# Shaping a minibinder to a thioredoxin family protein

How does a small helical protein grip a patch where a short helix meets open loops? Such a surface mixes greasy side chains with exposed backbone, and a partner has to cover the former without cutting off the polar groups of the latter from hydrogen bonds. Here the patch belongs to a thioredoxin family protein from Zhenhengia yiwuensis, and the binder has 88 residues. All structures and binding outcomes below come from a structure prediction model, with nothing measured.

Target sequence: MQEVTTKEQIQDELNGHEMVVLYFTGSTCGACQAIRSKLEAMLRTYPYVKGIEVNGMKWPHIAADYGVFTLPIFILFVRAKEVVRESKHVNLLNFEERILRYQSMLEE

Starting binder: SKLKEKEKEELLKFYQEIMEIIENSEREKMVEKAKEAYKKSGLSGENSKDFHDFIEDVLEDPDLSLDEIKEKIMVRFAKILKKIEEEQ

The target's helix presents P60, H61, A63 and A64, flanked by loops carrying G56, M57, K58, F69, T70 and L71. The binder starts with L12 and Y15 from helix 1, and M74, F77, A78 and L81 from helix 4, at the interface. Each step makes replacements in the best design so far, the parent sequence, and is judged against it.

Step 1. With L12->M/E71->Q, predicted binding stays about level with the parent sequence. Methionine covers the target's P60 and H61 just as leucine does. Binder Q71 leans more firmly on target M57 and hydrogen bonds to the backbone of target L71, but these additions bring no clear return, and neither replacement is kept.

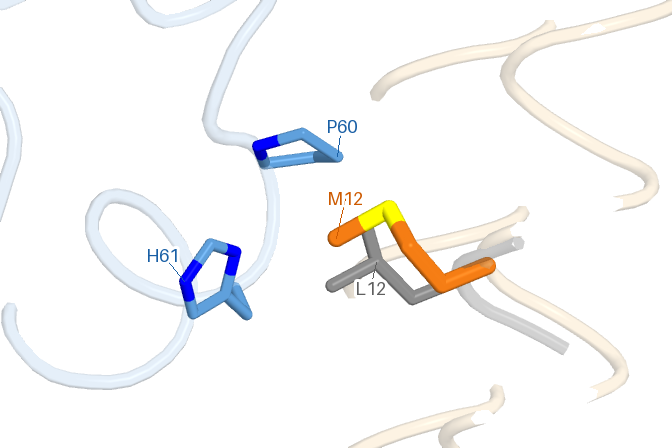
L12->M beside target P60 and H61, with the old side chain gray, the new one orange and target residues blue. Only one of the repeated predictions is pictured each time, with dashes for its possible hydrogen bonds; the discussion ignores those that don't recur across predictions.

Step 2. Under F77->L, modelled binding is far better. Both side chains rest on target P60, and the gains appear elsewhere: binder K70 reaches target T28, binder V75 meets target F69, and binder A78 meets target A64. Removing the bulky ring plausibly lets helix 4 settle closer along its length. This design becomes the parent sequence.

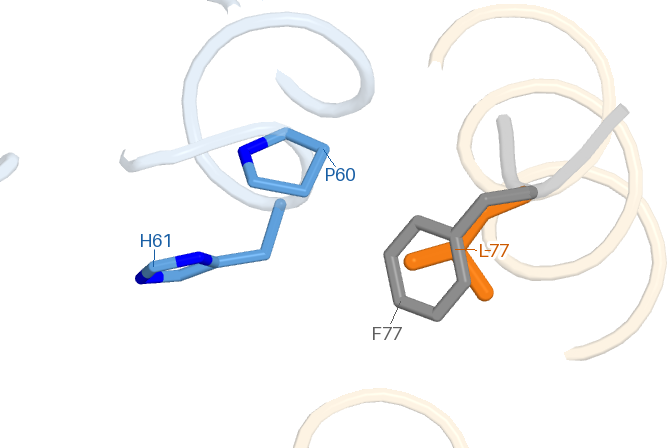
F77->L with the target's P60 and H61.

Step 3. Looking at M74->F, the computed verdict is unfavorable. The ring keeps methionine's contacts with target M57, P60 and L71 and adds G56 and A63. Binder E71 also settles against target M57, yet the contacts gained in step 2 all disappear. In this setting the rigid ring may prop the helix away from the surface, and M74 stays.

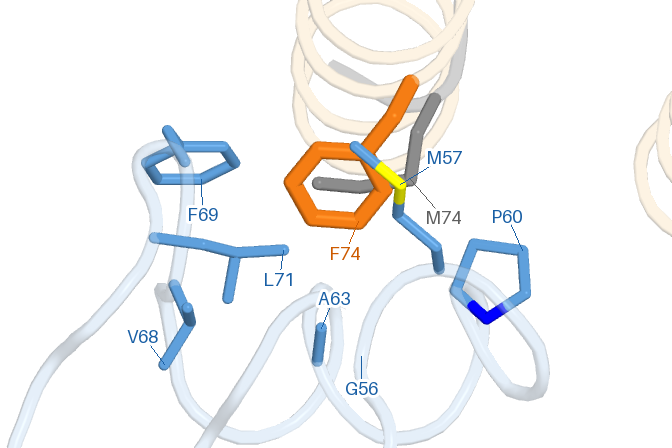
M74->F among target G56, M57, P60, A63, V68, F69 and L71.

Step 4. After L66->N/V75->S/K79->Q, the binder is predicted to bind more tightly. S75 trades valine's nonpolar contact with target F69 for a hydrogen bond to that residue's backbone, a natural job for a small hydroxyl beside an exposed loop. Q79 lies against target F69 as lysine did, and position 66 stays clear of the interface. Binder M74 picks up target G56, while binder K70 leaves target T28. The hydrogen bond is an attractive explanation, but the replacements arrive together, and all three carry forward.

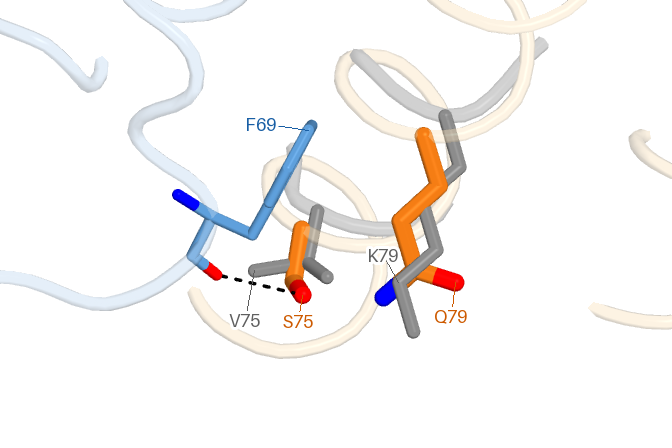
V75->S and K79->Q around target F69.

Step 5. Following L12->Q/K82->E, the binder is expected to hold the target far less tightly. In the parent sequence, L12 covers target P60 and H61, and K82 lies along target F69. The variant cannot be placed reliably, so there are no new contacts to compare. The charge reversal at 82 could matter, but this pair cannot separate the causes and is dropped.

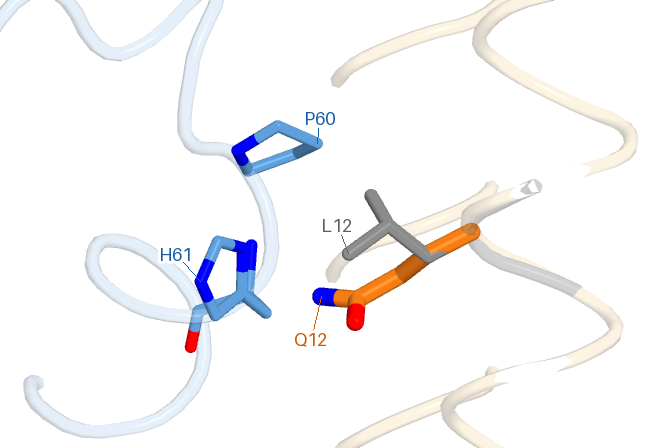
L12->Q near target P60 and H61, with the variant laid onto the earlier design's pose.

Step 6. With E71->F/L77->F/L81->N, predicted binding deteriorates sharply, and again no trustworthy complex emerges. Binder E71 only grazes the target, whereas L77 sits on target P60 and L81 on target H61 and A64. Restoring the ring removed in step 2 is suspect, as is putting a polar amide in place of L81, though neither is isolated here. The parent sequence stands.

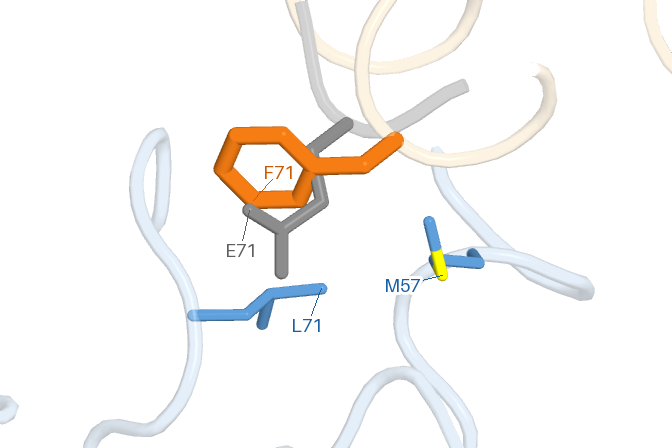
E71->F with the target's M57 and L71.

Step 7. Under K70->Q/A78->L, modelled binding is far worse. Binder position 70 skims target M57 either way. L78 keeps target F69 but shifts from A64 to P60, while binder M74 loses target G56 and P60, and binder Q79 loses target F69. The likely reading is that alanine fits a tight space and leucine wedges it open. Both replacements are discarded.

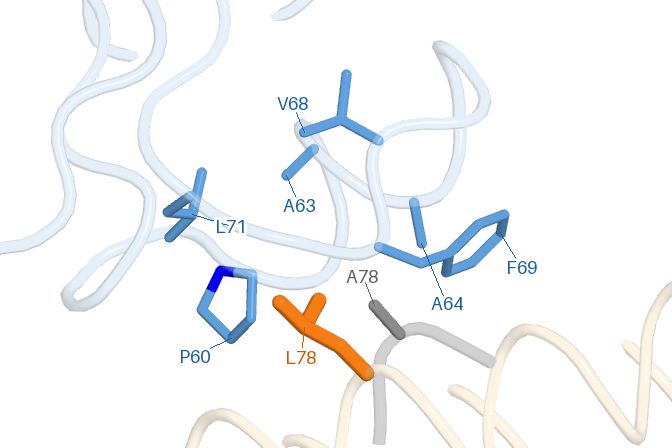
A78->L among target P60, A63, A64, V68, F69 and L71.

Step 8. For Y15->F, the computed verdict is strongly unfavorable. The ring still lies against target P60 and also contacts M57, but tyrosine's hydrogen bond to the M57 backbone is gone. Only a hydroxyl separates the two designs, which suggests that this bond anchors helix 1 and that nonpolar contact cannot stand in for it. Y15 stays.

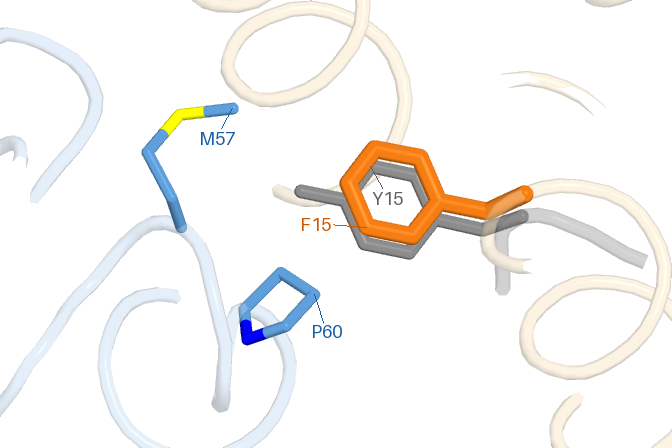
Y15->F beside target M57 and P60.

Step 9. After K70->E, the binder is predicted to bind much as before. Lysine brushes target M57, and glutamate brushes both M57 and T28. So light a touch probably explains why reversing the charge matters little. The parent sequence keeps K70.

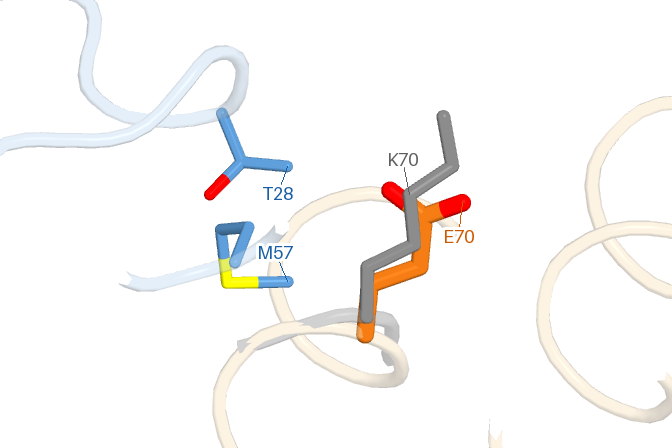
K70->E with the target's T28 and M57.

Step 10. Following L12->E, the binder is expected to bind about as tightly as the parent sequence. Glutamate gives up target P60 but stays against H61 and hydrogen bonds to it. Binder Q16 gains a bond to the backbone of target K58, while binder M74 loses target G56 and P60. Polar gains seem to offset the lost packing. L12 is retained, though this tolerance shifts suspicion in step 5 toward K82->E.

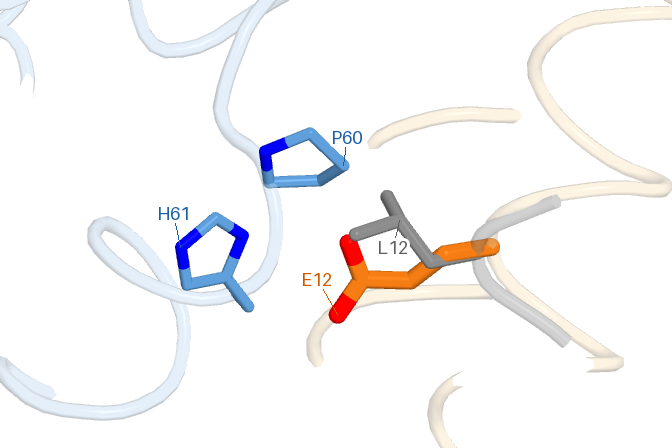
L12->E beside target P60 and H61.

Step 11. With M74->F/L77->I, predicted binding improves. F74 keeps target G56, M57, P60 and L71 and extends to A63, F69 and T70, bridging the helix and both loops. I77 holds target P60 as leucine did, binder M19 joins target M57, and binder A78 loses target A64. The same phenylalanine fared worse in step 3, so context matters: isoleucine's shape, the step 4 replacements, or both may let the ring seat properly. This is the new parent sequence.

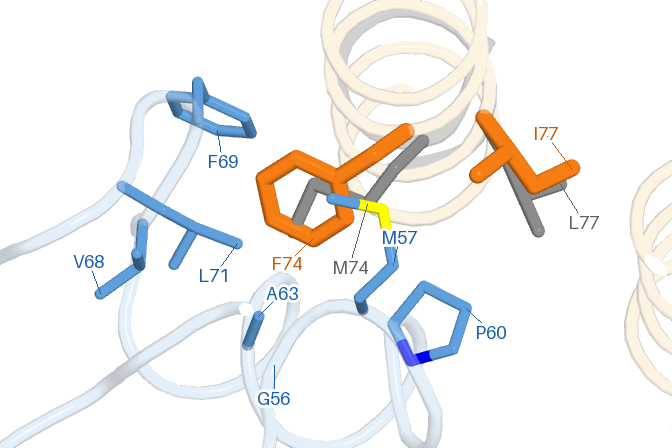
M74->F and L77->I among target G56, M57, P60, A63, V68, F69 and L71.

Step 12. Under Y15->V, modelled binding is far worse, with no dependable binding arrangement. Valine has neither the ring that covers target P60 nor the hydroxyl that reaches the backbone of target M57. This agrees with step 8, and tyrosine remains.

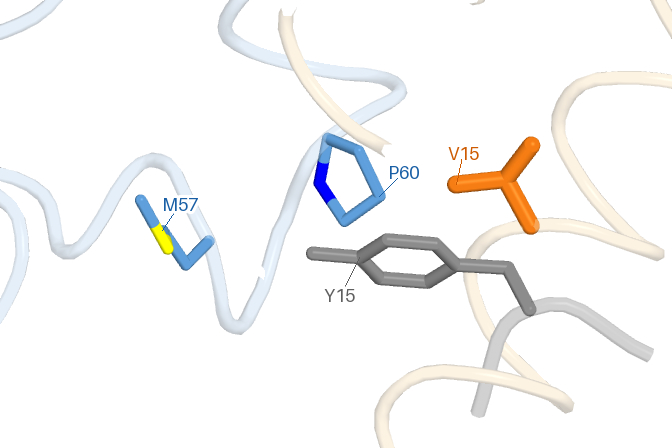
Y15->V with the target's M57 and P60.

Step 13. Looking at S75->W, the computed verdict is strongly unfavorable. Tryptophan lies against target F69 but forfeits serine's backbone hydrogen bond, and binder K70 slips off target M57. Valine was workable here earlier without that bond, so bulk probably adds to the damage. S75 is kept.

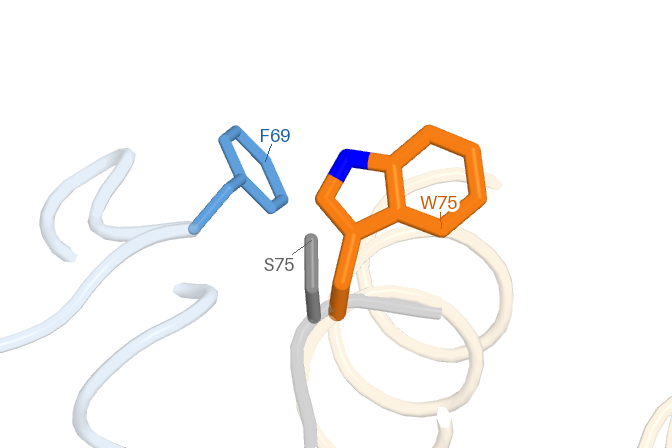
S75->W beside target F69.

Step 14. After L12->F/Q16->M/F74->V, the binder is predicted to bind far more loosely, and it shifts on the target. V74 merely grazes target A64 and G67, abandoning the broad patch that phenylalanine covers. F12 moves onto target M57, P60 and A63, M16 finds target F69, and binder Y15 loses target P60. Emptying the central position while enlarging residue 12 may drive the rearrangement, but the causes are entangled. None of these replacements is kept.

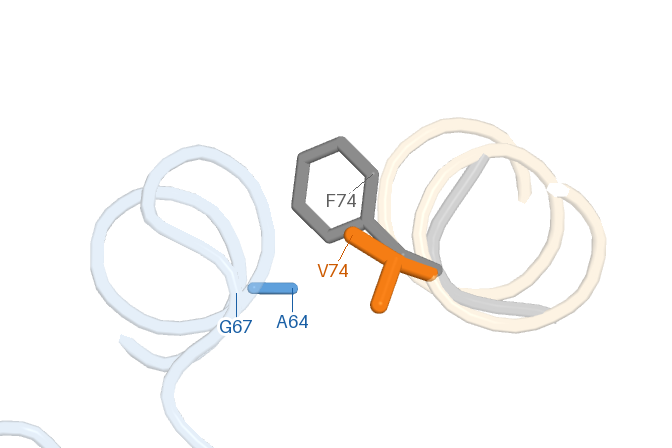
F74->V near target A64 and G67, with the old binder laid onto the new pose.

Step 15. Following Y38->F, the binder is expected to bind about as tightly as before. This helix 2 position makes no lasting contact with the target in either form, which presumably explains why losing a hydroxyl matters so much less here than at Y15. The parent sequence is unchanged.

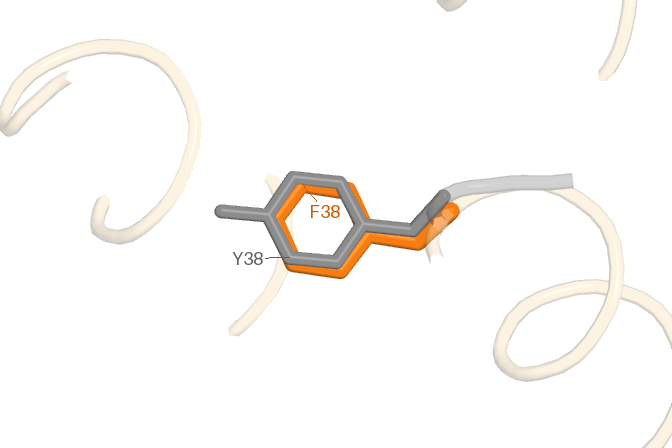
Y38->F, with no target residue close enough to be drawn.

Step 16. With G45->T/K70->M, predicted binding remains essentially the same. Binder residue 45 sits in a loop without steady target contact, and M70 touches target M57 more lightly than lysine does. As in step 9, position 70 looks forgiving. The pair is not carried forward.

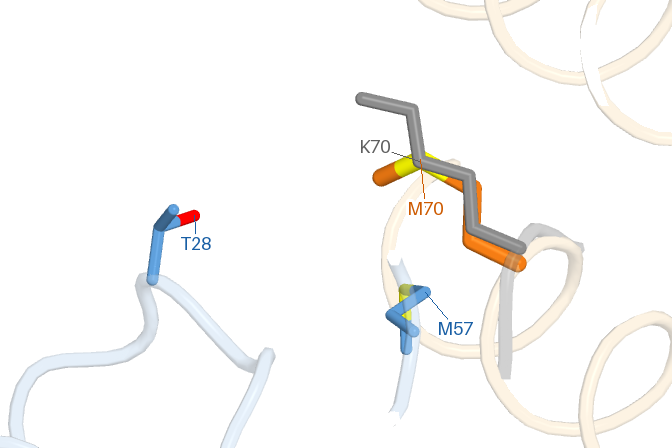
K70->M with the target's T28 and M57.

Step 17. Under F74->L, modelled binding is far worse. Leucine retains target G56, M57, P60 and L71 but lets go of A63, F69 and T70. Binder Q16 bonds to the backbone of target K58 and binder A78 regains target A64, without making up the difference. In this parent sequence the ring's wider reach appears to be needed, and F74 stays.

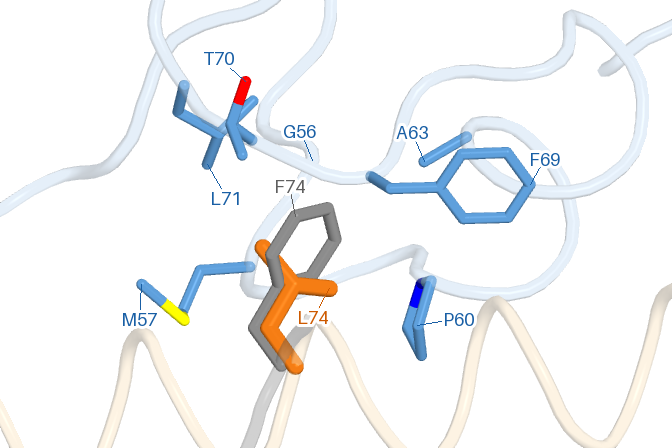
F74->L among target G56, M57, P60, A63, F69, T70 and L71.

The best design overall comes from step 11. It differs from the start by L66->N/M74->F/V75->S/F77->I/K79->Q, and it is predicted to bind far better, with a confidently modelled interface.

Final binder: SKLKEKEKEELLKFYQEIMEIIENSEREKMVEKAKEAYKKSGLSGENSKDFHDFIEDVLEDPDLSNDEIKEKIFSRIAQILKKIEEEQ

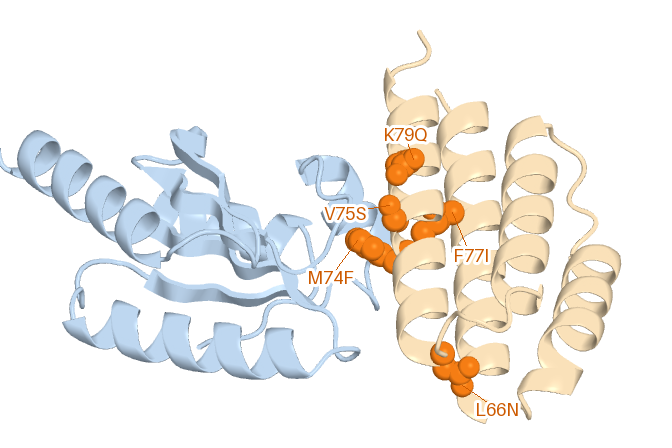
The whole final complex, with the target pale blue, the binder pale orange and side chains that differ from the start as orange spheres.

For this target, the predictions favor a nonpolar center flanked by hydrogen bonds to loop backbone. Binder position 15 wants tyrosine, covering target P60 and bonding to the backbone of M57. Position 74 favors phenylalanine across the target's helix and loops, provided its neighbors suit it, as they appear to with I77 and S75. Position 77 favors a branched aliphatic side chain over target P60. Small residues suit the face against target F69: serine at 75, bonding to its backbone, and alanine at 78. Binder M19, Q79, L81 and K82 complete the rim, though none is tested alone, while positions 12 and 70 accept varied chemistry.

The predictions argue against removing the Y15 hydroxyl, shrinking F74 once it is seated, and placing bulky side chains at 75, 77 or probably 78. Extra contact at one position is worth little if the rest of helix 4 loses its fit.